Substitutions in a minibinder against a LEA-2 domain protein

How can a small protein grip an exposed β-strand where oily and charged side chains alternate? Such a site offers backbone groups to hydrogen-bond, nonpolar surface to cover and charges to accommodate, all close together. Here it belongs to a late embryogenesis abundant protein with a LEA-2 subgroup domain, from unclassified Gammaproteobacteria.

Target sequence: MNSFGIRVALLLLAGLVAGCQTGPIRLTDASLQFDLEGLERTHDGLTMSVLVLNPNDHSVLVGGASLSFALEDQQPLTLEVPLNLDIAPRNRERIRVLLPPDRKILEMLGELDDGARARLSYRLEIELQLQDSRPTGSRIDAFLHRVPGQTGRYR

Starting binder: DREVALVLRAYRDPRTGKFRLRYEPVRDPNPGARLRSNAEYLARFREAYPEQFDRLVREFAAER

A model of the two together, with the target as the first chain:
């Protein structure tokens, strides 16, 4: 099989490989963007609001999520949640989740409320289970403050 | 903006016959009110059956 067709095919293949290797190769397609909108505490519970932006020109189908939330290097609160979302191109979803009771989180938010602390560091890790591709995830490290004039709200 | 509320519901697991907590995504026209109603229900459950509620929460946390 040593023919001139093999030489032309190898040249064409080398061109394709060189084109695929000329820049950084992104192995993860279209990532989603996440933001913690905030927490709201009522006398009965604590709700977390998360914004998820689809910056892509195609829909993203999300089957579920893993959320891990921690204050000040405490043990994280880990949640596995089912989702059935079709996030349209260039659009976003607001996910509001009732957190299970966690005494340590409520105690630390109380320290913001009574002024014992001005802020709390937090880490939010999110991993989305996508229906037709690899899981995609992100980590947010930031600070949580009491919202002035709004009882039970934190950003 | 589209919003989804993740409510915690008590459901009876048909395999074990035991109640468990599970998240359910809900497209409610007022997701804030839906979540407050869910929290009020769970608070009343905790007040009425504190040992059962604590077991449900512990089992939910262990399942993660």
């Amino acid at each position: 099989m040593n023919s001139f067709g093999i030489r032309v095919a190898l040249l064409l293949l080398a061109g394709l490989v060189a084109g695929c290797q000329t820049g950084p190769i992104r192995l993860t397609d279209a990532s989603l963007q996440f933001d913690l909108e905030g927490l709201e505490r009522t006398h009965d519970g604590l709700t977390m609001s998360v914004l998820v932006l689809n910056p892509n020109d195609h829909s993203v189908l999300v089957g579920g999520a893993s959320l891990s939330f921690a204050l000040e290097d405490q043990q994280p609160l880990t949640l596995e949640v089912p989702l059935n979302l079709d996030i349209a191109p260039r659009n976003r979803e607001r996910i509001r989740v009732l957190l299970p009771p966690d005494r340590k989180i409520l105690e630390m938010l109380g320290e913001l409320d009574d002024g014992a602390r001005a802020r709390l560091s937090y880490r939010l890790e999110i991993e989305l289970q996508l229906q037709d591709s690899r899981p995609t995830g992100s980590r947010i490290d930031a600070f949580l403050h009491r919202v002035p004039g709004q009882t039970g709200r934190y950003r | 903006d589209r919003e989804v509320a993740l409510v915690l519901r008590a459901y009876r697991d048909p395999r074990t016959g035991k109640f468990r907590l599970r998240y359910e995504p809900v497209r409610d026209p007022n997701p804030g009110a839906r979540l407050r109603s869910n929290a009020e229900y769970l608070a009343r459950f905790r007040e009425a059956y504190p040992e059962q509620f604590d077991r449900l929460v512990r089992e939910f946390a262990a399942e993660r």

The 64-residue binder lays its first strand along target R94 to L98, with a second strand and two helices covering the surroundings. All structures and outcomes here come from computer modelling, with no laboratory measurement behind them. Each step makes one substitution in the binder and is compared with the incumbent, the best design so far.

What does G32→D do in the binder's first helix?

Prediction: Binding stays about the same. Glycine has no steady contact, whereas aspartate forms a salt bridge with target R96 but also sits near the negative target E40. Attraction and repulsion may cancel, and the starting design remains the incumbent.

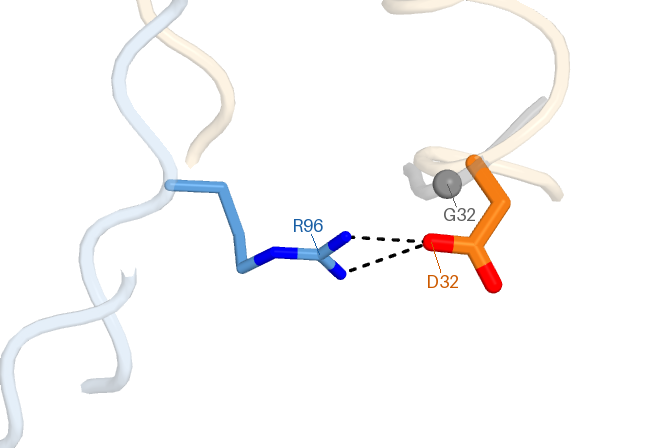
G32→D beside target R96; in the close-ups, old side chains are gray, new ones orange and target residues blue. Throughout, dashed lines are the polar contacts of just the one model drawn; the text follows the consensus of the predictions, so the two can differ.

How does R2→L, early in the first strand, affect binding?

Prediction: It is predicted to weaken binding greatly. Arginine's backbone hydrogen-bonds to that of target R94, but leucine keeps no steady contact and the binder shifts. That bond needs no particular side chain, so the effect is probably indirect: leucine may suit these charged surroundings poorly.

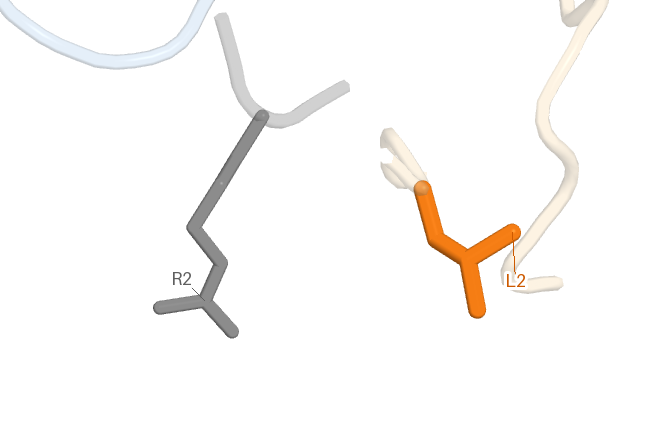
R2→L, with the old binder overlaid on the new pose and no target residue near enough to draw.

What follows from L35→M in the first helix?

Prediction: The variant is expected to be a weaker binder. Leucine rests against target R96 and L98. Methionine reaches T47 and V97 too, while binder R36 loses touch with target T42. A flexible chain may fit less snugly than a branched one, even though it touches more.

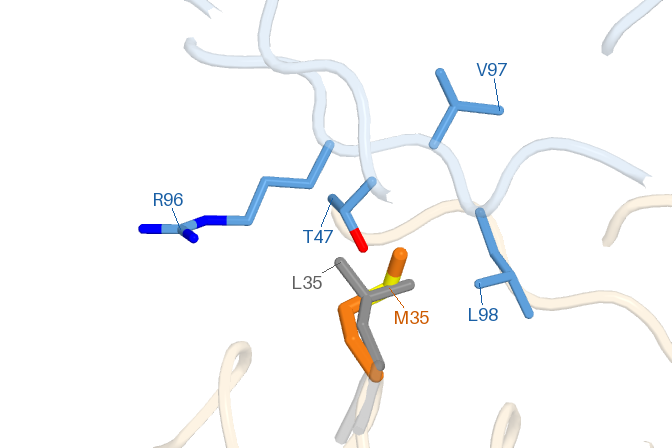
L35→M among target T47, R96, V97 and L98.

How does the first strand respond to R2→K?

Prediction: Little changes in modelled binding, so arginine stays. Lysine preserves the backbone hydrogen bond to target R94. Set beside the leucine result, this suggests that a long, positive side chain suits the position, which lies near the acidic target D86 and E93.

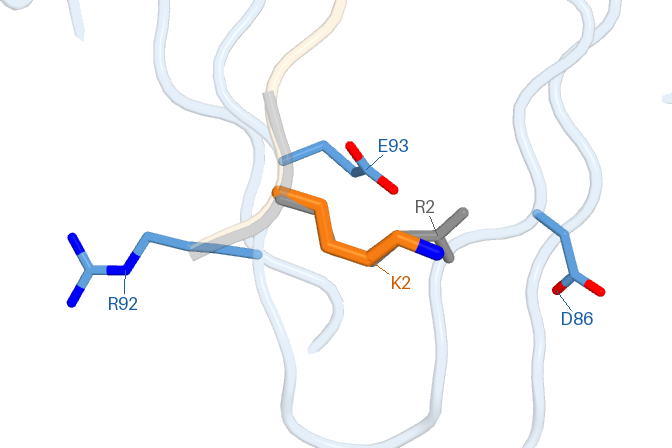
R2→K with target D86, R92 and E93.

What happens with Y23→L in the second strand?

Prediction: Expected binding falls sharply. Tyrosine lies against target L79, V81 and V97 and hydrogen-bonds to the backbone of L98. With leucine, the model finds no reliable arrangement of the complex. Leucine lacks both the broad ring and the hydroxyl, and either loss could be responsible.

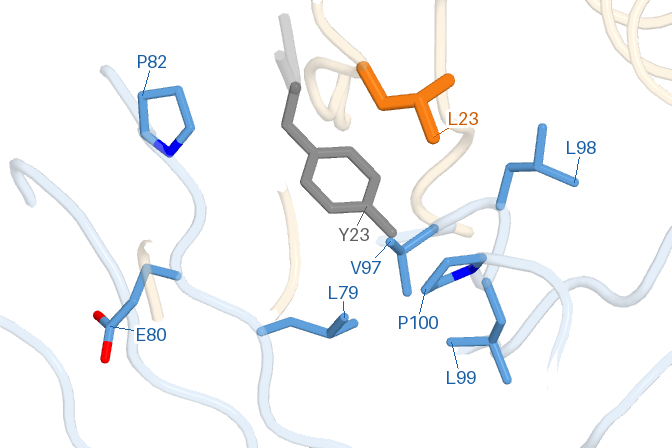
Y23→L, overlaid on the earlier pose, with target L79, E80, P82 and V97 to P100.

What is the effect of E40→G in the first helix?

Prediction: Computed binding is essentially unchanged. The binder's glutamate presses against target D44, a like charge, which glycine only grazes. Any relief from repulsion may be offset by lost contact or a floppier helix. The substitution is not kept.

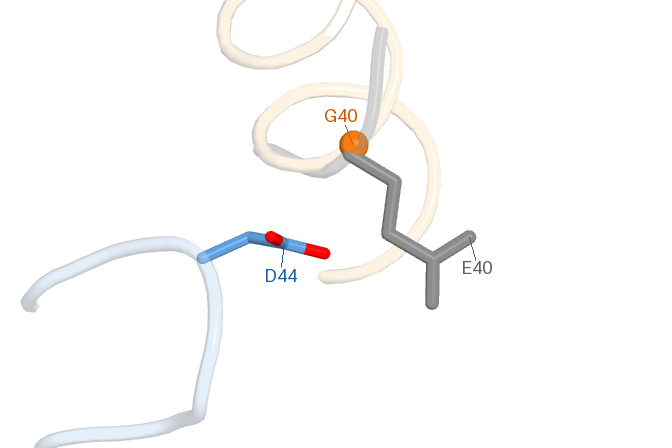
E40→G beside target D44.

How does R27→L fare in the loop after the second strand?

Prediction: A much weaker binder is expected. Arginine forms a salt bridge with target E93, and leucine finds no lasting partner. Binder D1 also loses its salt bridge to target R92, and binder R2 its backbone bond to R94. The charge pair may therefore hold this end of the interface together.

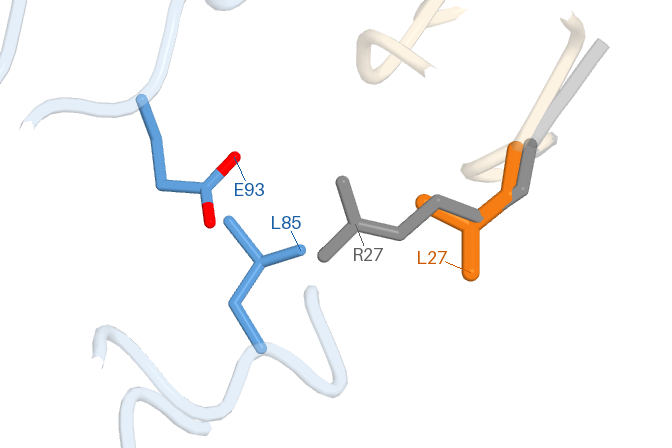
R27→L with target L85 and E93.

What does E3→A do in the first strand?

Prediction: Binding is predicted to weaken severely. Glutamate lies along target R94 and forms salt bridges with both it and R96. Alanine can do neither, and the variant has no dependable modelled position on the target.

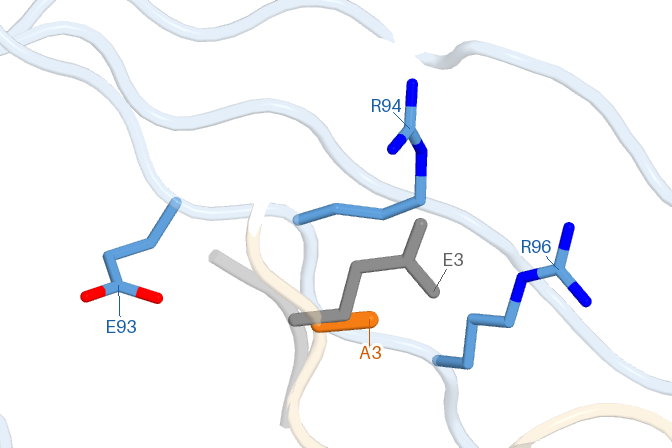
E3→A with target E93, R94 and R96.

And E3→R, at the same position?

Prediction: This too gives a far weaker predicted binder, with uncertain docking. Arginine restores length but would bring positive charge to target R94 and R96. Together, the two variants suggest that glutamate's negative charge is what matters.

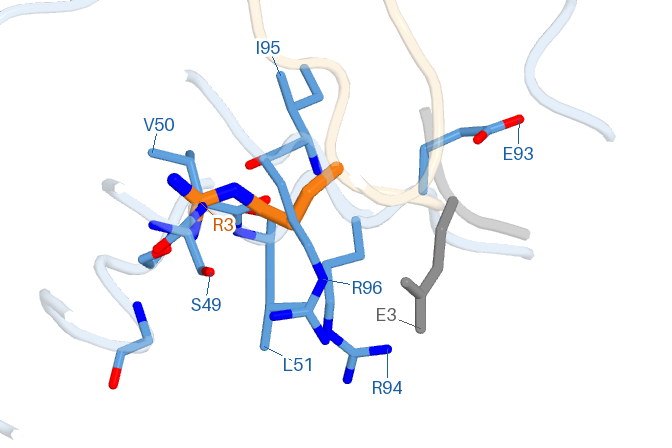
E3→R, overlaid on the earlier pose, with target residues including E93, R94 and R96.

What comes of L8→E, further along the first strand?

Prediction: Modelled binding drops steeply. Leucine covers target P100, whereas the glutamate variant cannot be placed with confidence. Proline's nonpolar ring offers a charge no partner, so burying glutamate there is probably costly.

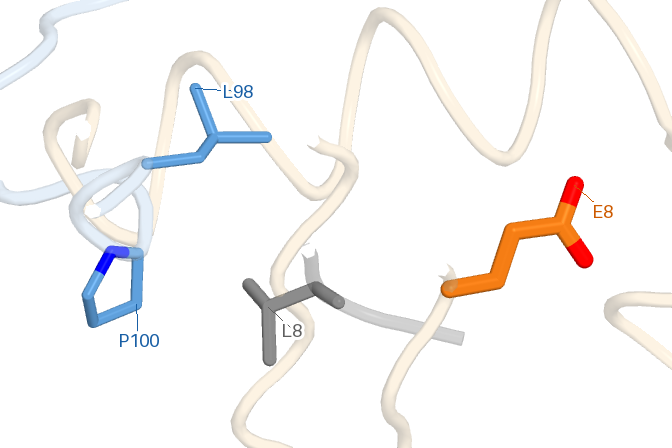
L8→E, overlaid on the earlier pose, with target L98 and P100.

How does A10→I, also in the first strand, affect binding?

Prediction: It is predicted to strengthen binding, and this variant becomes the incumbent. Neither residue steadily touches the target, so contacts do not explain the gain. Isoleucine favors β-strands and might steady the binder's own fold.

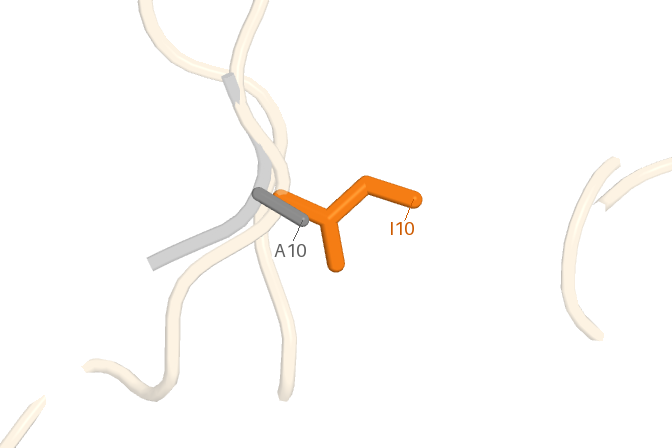
A10→I, with no target residue near enough to draw.

What does V4→M change in the paired strand?

Prediction: Expected binding is much as before. Valine nestles against target L85 and I95. Methionine loses I95 but retains L85 and the backbone bonds to R94 and R96, which appears to be enough. The incumbent keeps valine.

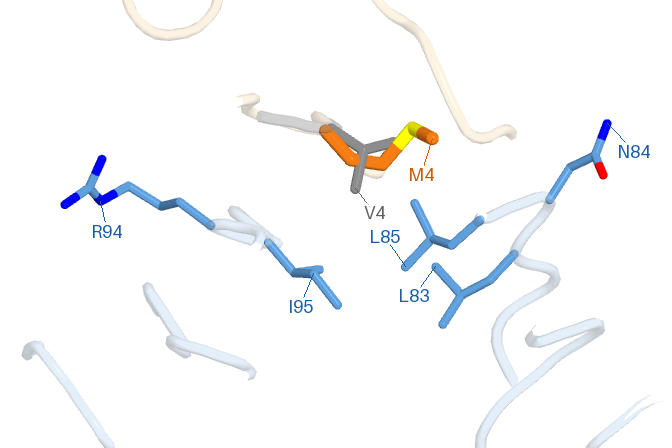
V4→M with target L83, N84, L85, R94 and I95.

What happens with R64→Q at the binder's C-terminus?

Prediction: The variant is expected to be a stronger binder and takes over as incumbent, carrying I10 with it. In the previous incumbent, arginine merely brushes target E80. Glutamine settles against T78 and hydrogen-bonds to the backbone of E80. Its shorter, neutral side chain seems better matched to this strand edge.

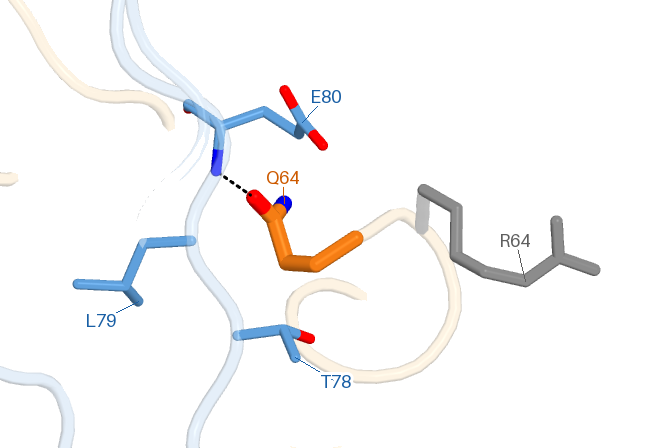
R64→Q with target T78, L79 and E80.

How does L6→V fare in the middle of the first strand?

Prediction: There is no appreciable change in computed binding, and leucine stays. Leucine touches target V81, L83, I95 and V97. Valine reaches only V81 and V97 but keeps the backbone bonds to R96 and L98, so a smaller aliphatic residue seems adequate.

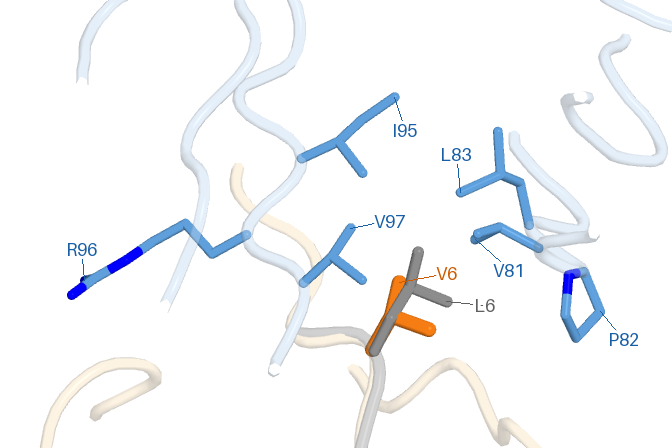
L6→V with target V81 to L83 and I95 to V97.

What does G32→D do now that I10 and Q64 are present?

Prediction: Again the modelled effect is neutral. Where glycine has no steady contact, aspartate once more pairs with target R96 and approaches target E40. A new salt bridge need not pay off beside a like charge, and glycine is retained.

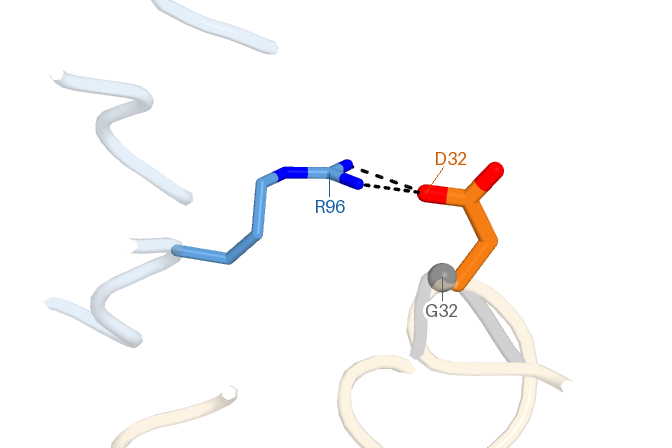
G32→D beside target R96.

What follows from L6→Y in the first strand?

Prediction: It is predicted to weaken binding. Tyrosine keeps leucine's contacts and adds a hydrogen bond to the backbone of target L83. However, other contacts rearrange: binder R2 loses its salt bridge to E93, E3 its bridge to R94, and Y23 its contact with L79. Since valine is tolerated, the ring's bulk is a plausible cause.

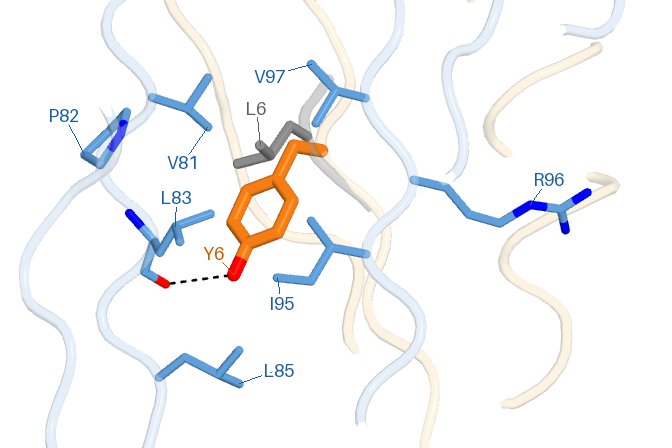
L6→Y with target V81 to L83, L85 and I95 to V97.

What is the effect of V57→L in the second helix?

Prediction: Expected binding holds level, leaving the incumbent in place. Both residues lean on target P101, so either aliphatic shape seems to serve, although binder Y23 slips off target P82 in the variant.

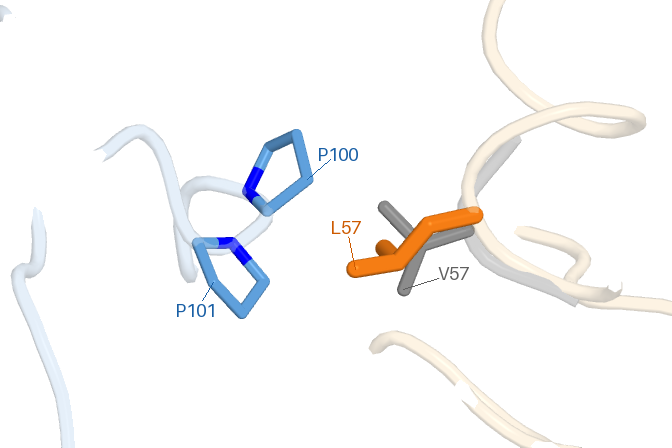
V57→L with target P100 and P101.

How does R36→Y, in the first helix, affect binding?

Prediction: The result is a far weaker predicted binder. Arginine lies against target T42, while tyrosine makes no stable contact. Binder R34 gains a salt bridge to target D44, but the R2–E93 and E3–R94 binder–target bridges go, as does binder L6's contact with I95. The ring may disturb how the whole binder sits.

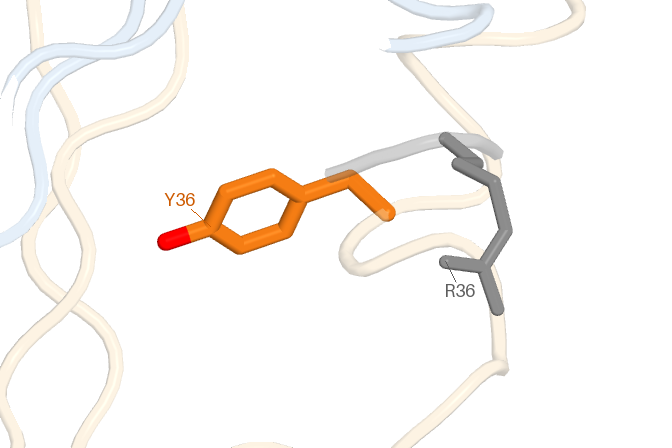
R36→Y, with the old binder overlaid on the new pose and no target residue near enough to draw.

The best design overall carries A10→I and R64→Q. It is expected to be a much stronger binder than the start, and its interface is modelled with confidence.

Final binder: DREVALVLRIYRDPRTGKFRLRYEPVRDPNPGARLRSNAEYLARFREAYPEQFDRLVREFAAEQ

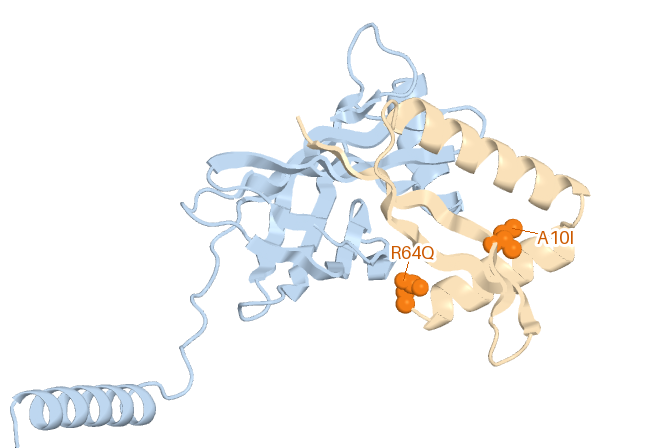
The final complex, with the target pale blue, the binder pale orange and the side chains that differ from the start as orange spheres.

For this target, the predictions favor a binder strand whose backbone pairs with target R94, R96 and L98, supported by complementary charges. In the binder, that means glutamate at 3 facing target R94 and R96, arginine at 27 facing E93, and arginine or lysine at 2.

They also favor binder Y23 across the target's L79, V81 and V97 patch, L8 over P100, L35 against R96 and L98, and R36 beside T42. Binder positions 4, 6 and 57 accept some variation among nonaromatic, nonpolar side chains. Glutamine at 64 suits the target's E80 backbone, and isoleucine at 10 is favored without steady target contact.

The predictions argue against removing the charges at binder 2, 3 or 27, reversing the one at 3, or putting an acid at 8. They also disfavor tyrosine at 6 or 36, leucine at 23 and methionine at 35. Extra contacts alone are no guarantee of stronger predicted binding.